Side-chain changes in a minibinder against a phage tail assembly chaperone

The binder covers a largely nonpolar surface of a tail assembly chaperone from an unclassified Caudoviricetes phage. Helices form the middle of this surface, loops flank it, and lysines and glutamines lie among its nonpolar residues.

Target sequence: MSATETTEVQAQAPEILSREDALAKIFSAKPEHQDTVLFGVAVQLRNPTLEEVLDAQAQEDKKRAAVDMLIRYVFLPNGEKLFGEEHVESLLGLPFGKDLQDIQKAIMKLSGIEVKGDDKSQAEADPA

Starting binder, 84 residues: NSSNLLSPAKFKLYMILTNNLLTLLMASVRNEGKKRGFSEEETKRLVNAGIDKQEEEAMEEARDRFTPERKERLKAMFEEMKRQ

Backbone model:
């Protein structure tokens, strides 16, 4: 007989959260982030909010949509946005090259779009 | 492995991000052409060469990850960008 001898084994199946705990977990979800470099400057990429994604889908001005990709995804390491509305013209003037290509690829990776690793196309044909 | 195919939402985002990159490419090449005094014809040729290079890379990445229909939509986007 012991008041605590029945210490519950931590054999947790997937647990159903209370409504309050489920809401707290969902609404406290943090965007994924990735540290990288843009034109020699240390930056942090973060997933945009759902509203920002919807706004991007609705944007009809191609130049604005393109610079919004940089404005929405790129932050200082401290979490402050690096670019804003006042930088649209300067962003359009950036040289195209590896830095912009790398940043766009990093944004894709952060969004779970990048395809990596083993390529199942080998199952299409046996070259042997 | 069918699990390597993008969800419809991720494919849509891929198309948006790729279109954005191409727009930045076109703006950059046109700005450089104006700065260096290139003719409109030479600038257009450089823009199209850049778009073609990006298309080659994108179709390689899409090879076994996109359905044929999605590959056609991606190709159509590149062709539309060259018409601008």
């Amino acid at each position: 007989m012991s008041a605590t001898e029945t210490t519950e084994v931590q054999a947790q199946a997937p647990e159903i959260l209370s409504r309050e705990d489920a809401l707290a977990k969902i609404f406290s979800a943090k965007p994924e982030h990735q540290d990288t470099v843009l034109f020699g400057v240390a930056v942090q990429l973060r997933n945009p909010t759902l509203e920002e994604v919807l706004d991007a889908q609705a944007q009809e001005d191609k130049k604005r949509a393109a610079v919004d990709m940089l404005i929405r995804y790129v932050f200082l390491p401290n979490g402050e946005k690096l670019f804003g509305e006042e930088h649209v013209e300067s962003l359009l003037g950036l040289p195209f090259g590896k830095d912009l290509q790398d940043i766009q690829k990093a944004i894709m990776k952060l969004s779970g779009i990048e395809v990596k690793g083993d390529d199942k196309s080998q199952a299409e044909a046996d070259p042997a | 492995n069918s699990s390597n195919l993008l969800s419809p939402a991720k494919f849509k985002l891929y198309m948006i991000l790729t279109n954005n990159l191409l727009t930045l490419l076109m703006a950059s090449v046109r700005n450089e052409g104006k700065k260096r005094g290139f003719s409109e014809e030479e600038t257009k040729r450089l823009v199209n060469a850049g778009i073609d290079k990006q298309e080659e890379e994108a179709m390689e990445e899409a090879r076994d990850r996109f359905t044929p229909e999605r590959k056609e939509r991606l190709k159509a986007m590149f062709e539309e960008m060259k018409r601008q």

The binder's first helix supplies most of the starting interface. Its L17 rests against target M69, I107 and M108, while its L13 and Y14 meet target I113 in one loop and its L25 and S28 meet target F96 in the other. All structures and effects on binding described here are computed predictions, not laboratory measurements. Each mutant is made from, and compared with, the best design so far, called the reference. Changes always refer to the binder.

1. L21H is predicted to bind far worse than the starting design. In the first helix, L21 lies against target F96, L100, Q101 and Q104. With histidine there, the binder cannot be placed reliably on the target. A polar ring is probably a poor substitute for leucine beside target F96 and L100, where it would shed water with little compensation. The starting design remains the reference.

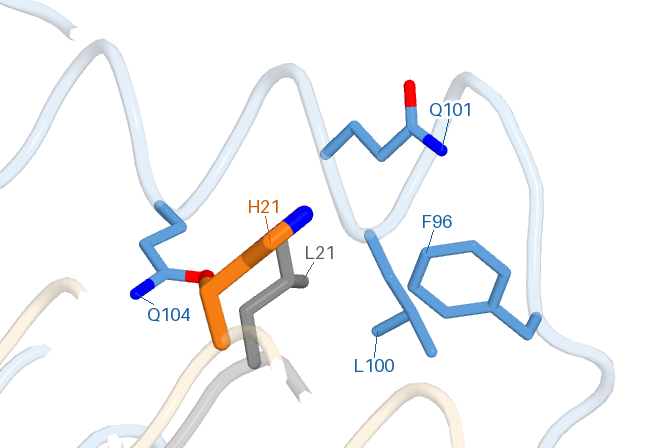
L21H beside target F96, L100, Q101 and Q104, with the old side chain gray, the new one orange and target residues blue. These views use one predicted model apiece and draw its polar contacts as dashes; a bond that most other predictions lack is treated as absent in the text.

2. A62Y is predicted to be beneficial. Alanine at this second-helix position makes no consistent contact, whereas tyrosine reaches target I113 and V115. Binder K10 also gains contact with target I113, although binder N20 loses its hydrogen bond to the backbone of target A65. The large ring probably helps by covering nonpolar loop surface beyond alanine's reach. This mutant becomes the reference.

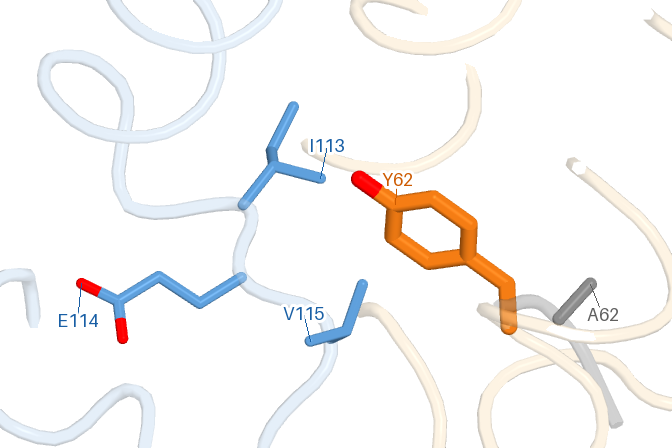
A62Y with target I113, E114 and V115.

3. K10V+K12M+R65K is predicted to bind worse. V10 keeps the contact with target I113 but loses lysine's hydrogen bond to the backbone of target G112. M12 only grazes target Q57, on which K12 rests, and K65 lacks arginine's hydrogen bond to the backbone of target E114. Binder L13 and Y14 also leave target I113. A looser hold on this loop may outweigh new hydrogen bonds to target Q101 and Q104, but no single change can be blamed. None is kept.

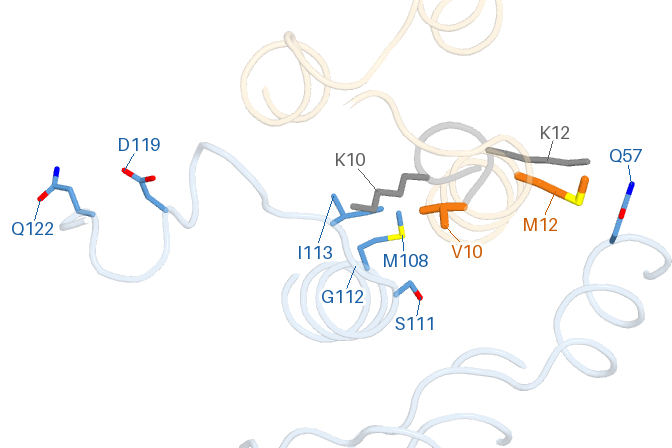
K10V and K12M among target residues including Q57, G112 and I113.

4. L24I+Y62H is predicted to be strongly deleterious. In the reference, binder L24 touches target A66 and L100, and binder Y62 covers target I113 and V115. The mutant has no dependable bound arrangement, so its contacts cannot be read. Isoleucine's different branching, histidine's smaller and more polar ring, or both may spoil the fit. The reference stands.

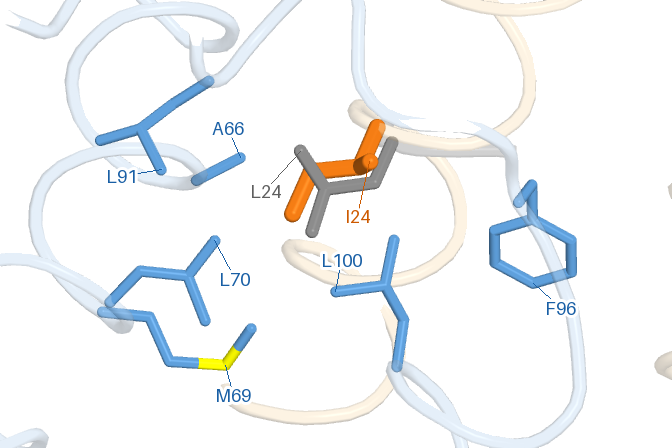
L24I with target A66, M69, L70, L91, F96 and L100.

5. E57N is predicted to be neutral. Glutamate and asparagine at this second-helix position both merely brush target Q101. A hydrogen bond appears between binder Q54 and target Q101 without evident benefit, perhaps because water serves these polar groups about as well. E57 is retained.

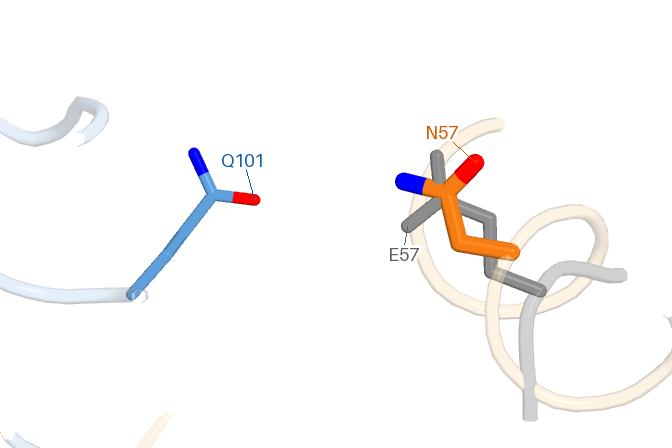
E57N beside target Q101.

6. For I16G+N20L+A27K, predicted binding is far worse. In the reference, binder I16 meets target Q57, binder N20 sits against target A66 and M69, and binder A27 just reaches target L92. No trustworthy complex emerges for the mutant. Glycine removes a packing side chain and tends to destabilize helices, leucine removes a polar amide, and lysine adds bulk and charge. Any of these could contribute, and all are discarded.

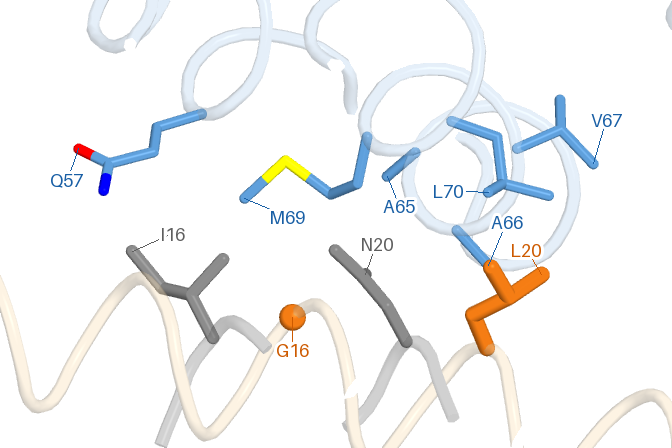
I16G and N20L with target residues including Q57, A65, A66 and M69.

7. Y14I is predicted to be deleterious. Tyrosine spans target M108 and I113, but isoleucine reaches only I113. Binder L6 also loses target I113, and binder Y62 loses target V115. An aromatic ring seems better able to bridge the target's helix and the following loop, so Y14 stays.

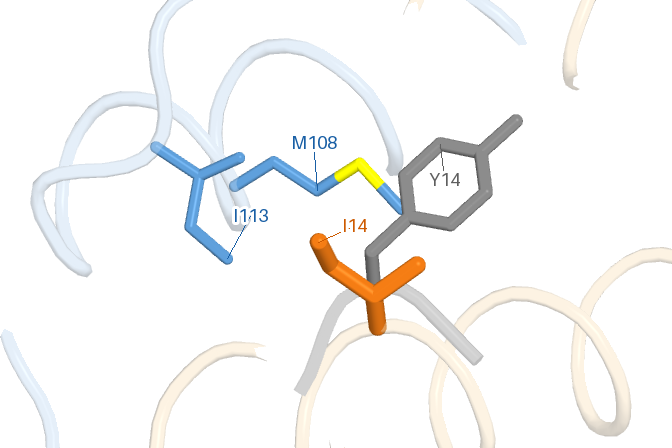
Y14I with target M108 and I113.

8. Y14F+L24F+S28A is predicted to bind better. F14 preserves the contacts with target M108 and I113. F24 keeps leucine's partners, target A66 and L100, and adds V67, M69 and L70. A28 still touches target F96 but gives up serine's hydrogen bond to its backbone, while binder Y62 gains contact with target E114. Fuller nonpolar packing by F24 is a plausible explanation, although this mutant does not separate the changes. All three enter the reference.

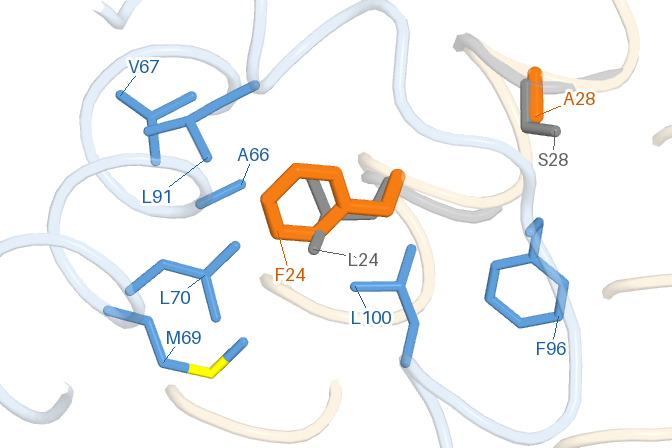
L24F and S28A with target residues including A66, V67, M69, L70, F96 and L100.

9. F14Y+E57Q is predicted to bind far worse. Either ring at position 14 contacts target M108 and I113, and either residue at position 57 scarcely meets target Q101. Elsewhere, binder F24 loses target V67 and binder Y62 loses target E114, while binder Q54 gains a hydrogen bond to target Q101. These modest shifts do not explain so large an effect. The reference keeps F14 and E57.

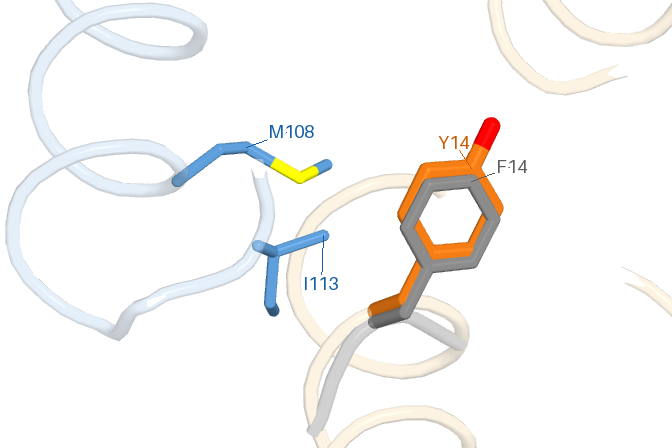
F14Y with target M108 and I113.

10. L6I is predicted to be deleterious. From the loop before the first helix, leucine reaches target I113, whereas isoleucine makes no lasting contact. Because the two are isomers, the difference probably comes from shape: isoleucine branches nearer the backbone and carries less bulk at its tip. L6 is retained.

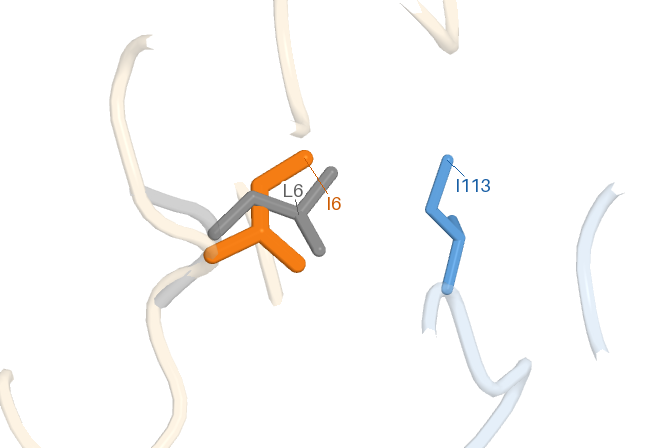
L6I beside target I113.

11. With N19K, the binder is predicted to bind worse. Asparagine makes glancing contact with target K62, while lysine finds no regular partner, and M81 in the binder's third helix also loses target K62. Repulsion between the two lysines is a reasonable inference, suggesting that charge can matter even at the edge of an interface. The change is dropped.

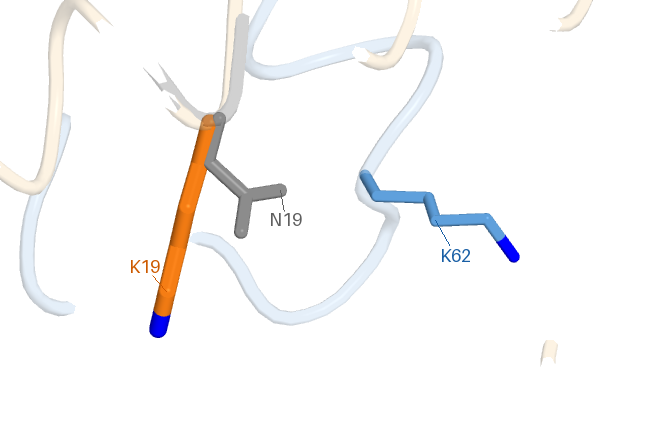
N19K beside target K62.

12. F24I is predicted to be strongly deleterious. Phenylalanine contacts target A66, V67, M69, L70 and L100, of which isoleucine keeps only A66. The losses spread along the helix, as binder I16, N20 and L21 part from target Q57, A65 and L100, respectively. This isolated change supports the idea that the ring fills a nonpolar pocket and helps seat the whole helix. F24 stays.

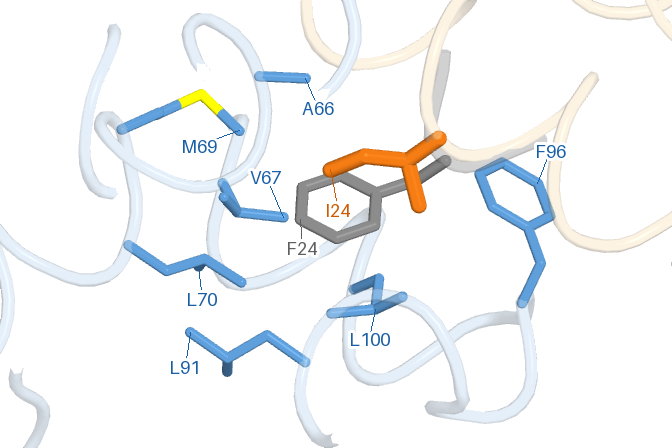
F24I with target residues including A66, V67, M69, L70 and L100.

13. A28S leaves predicted binding about the same. Both residues lie against target F96, and serine restores the hydrogen bond to its backbone. That bond may only repay the cost of taking the hydroxyl out of water. The result also suggests that S28A contributes little to the gain in mutant 8. The reference keeps A28.

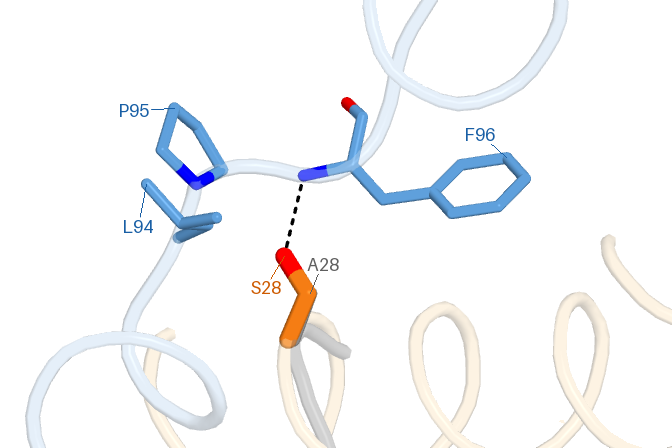
A28S with target L94, P95 and F96.

14. E61L is predicted to bind far worse. This second-helix glutamate forms a salt bridge with target K105, which leucine trades for contact with target V115. The nonpolar contact apparently cannot make up for the lost charge pair, and E61 is retained.

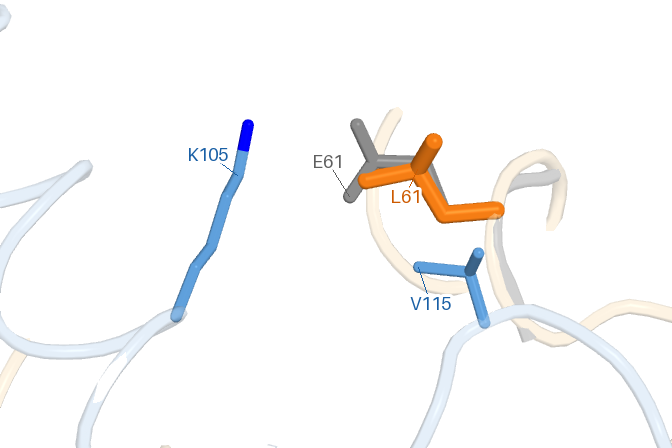
E61L with target K105 and V115.

15. A27M+N31R is predicted to be beneficial. Where alanine hardly reaches target L92, methionine lies against both L92 and K63. Binder N31 has no persistent partner, but arginine touches target G93 and hydrogen-bonds to the backbone of target L92, G93 and L94. Its guanidinium group is well suited to exposed carbonyl oxygens where a helix ends. The longer side chains appear to extend the interface enough to offset a lost contact between binder F24 and target V67, though their separate shares are unknown. Both are carried forward.

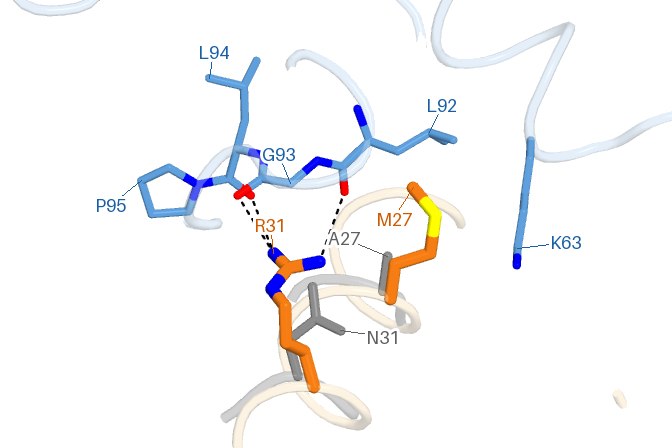
A27M and N31R with target K63, L92, G93, L94 and P95.

16. L6R+R31T is predicted to be deleterious. R6 gives up leucine's contact with target I113 and only skims target D126, while T31 loses all of arginine's bonds to the backbone of target L92 to L94. New interactions arise elsewhere: a hydrogen bond from binder N20 to the backbone of target A65, a salt bridge from binder E60 to target K116, and a main-chain hydrogen bond between binder E61 and target K116. They seem not to compensate, and either change could be responsible. Neither is adopted.

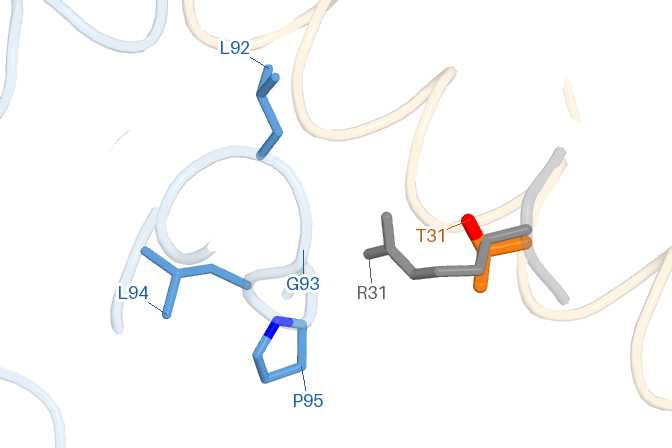
R31T with target L92, G93, L94 and P95.

The best design overall is mutant 15, which carries Y14F+L24F+A27M+S28A+N31R+A62Y. It is predicted to bind far better than the starting design, and its interface is modelled with confidence.

Final binder: NSSNLLSPAKFKLFMILTNNLLTFLMMAVRREGKKRGFSEEETKRLVNAGIDKQEEEAMEEYRDRFTPERKERLKAMFEEMKRQ

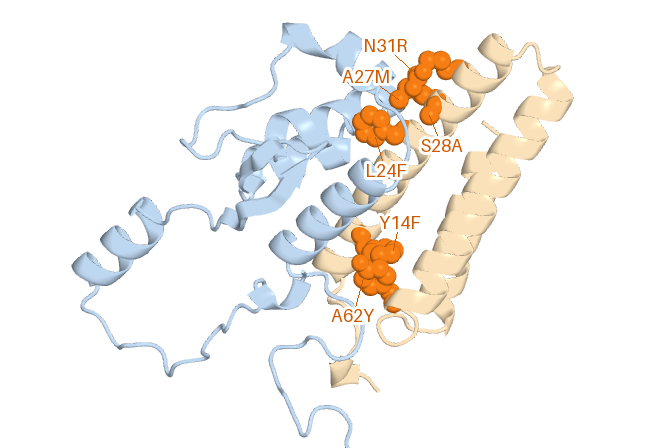
The final complex, with the target pale blue, the binder pale orange and side chains that differ from the start as orange spheres.

Against this target, the predictions favor a first helix with a nonpolar face of well-matched shapes. Binder L17 and L21 cover the target's helices, with L21 also reaching target F96, and phenylalanine at position 24 fits among target A66, M69, L70 and L100. Toward the target's loop from I113 to V115, they favor leucine at binder position 6 and aromatic rings at 14 and 62, with F14 and Y62 in the best design.

Around this core, the favored polar residues are binder E61, paired with target K105, and probably binder K10 and R65, which bond to the target's backbone. Binder M27 and R31 are favored together near target L92, while position 28 accepts alanine or serine. The predictions argue against histidine at 21, isoleucine at 6, 14 or 24, lysine at 19, and exchanging the salt bridge at 61 for a nonpolar contact.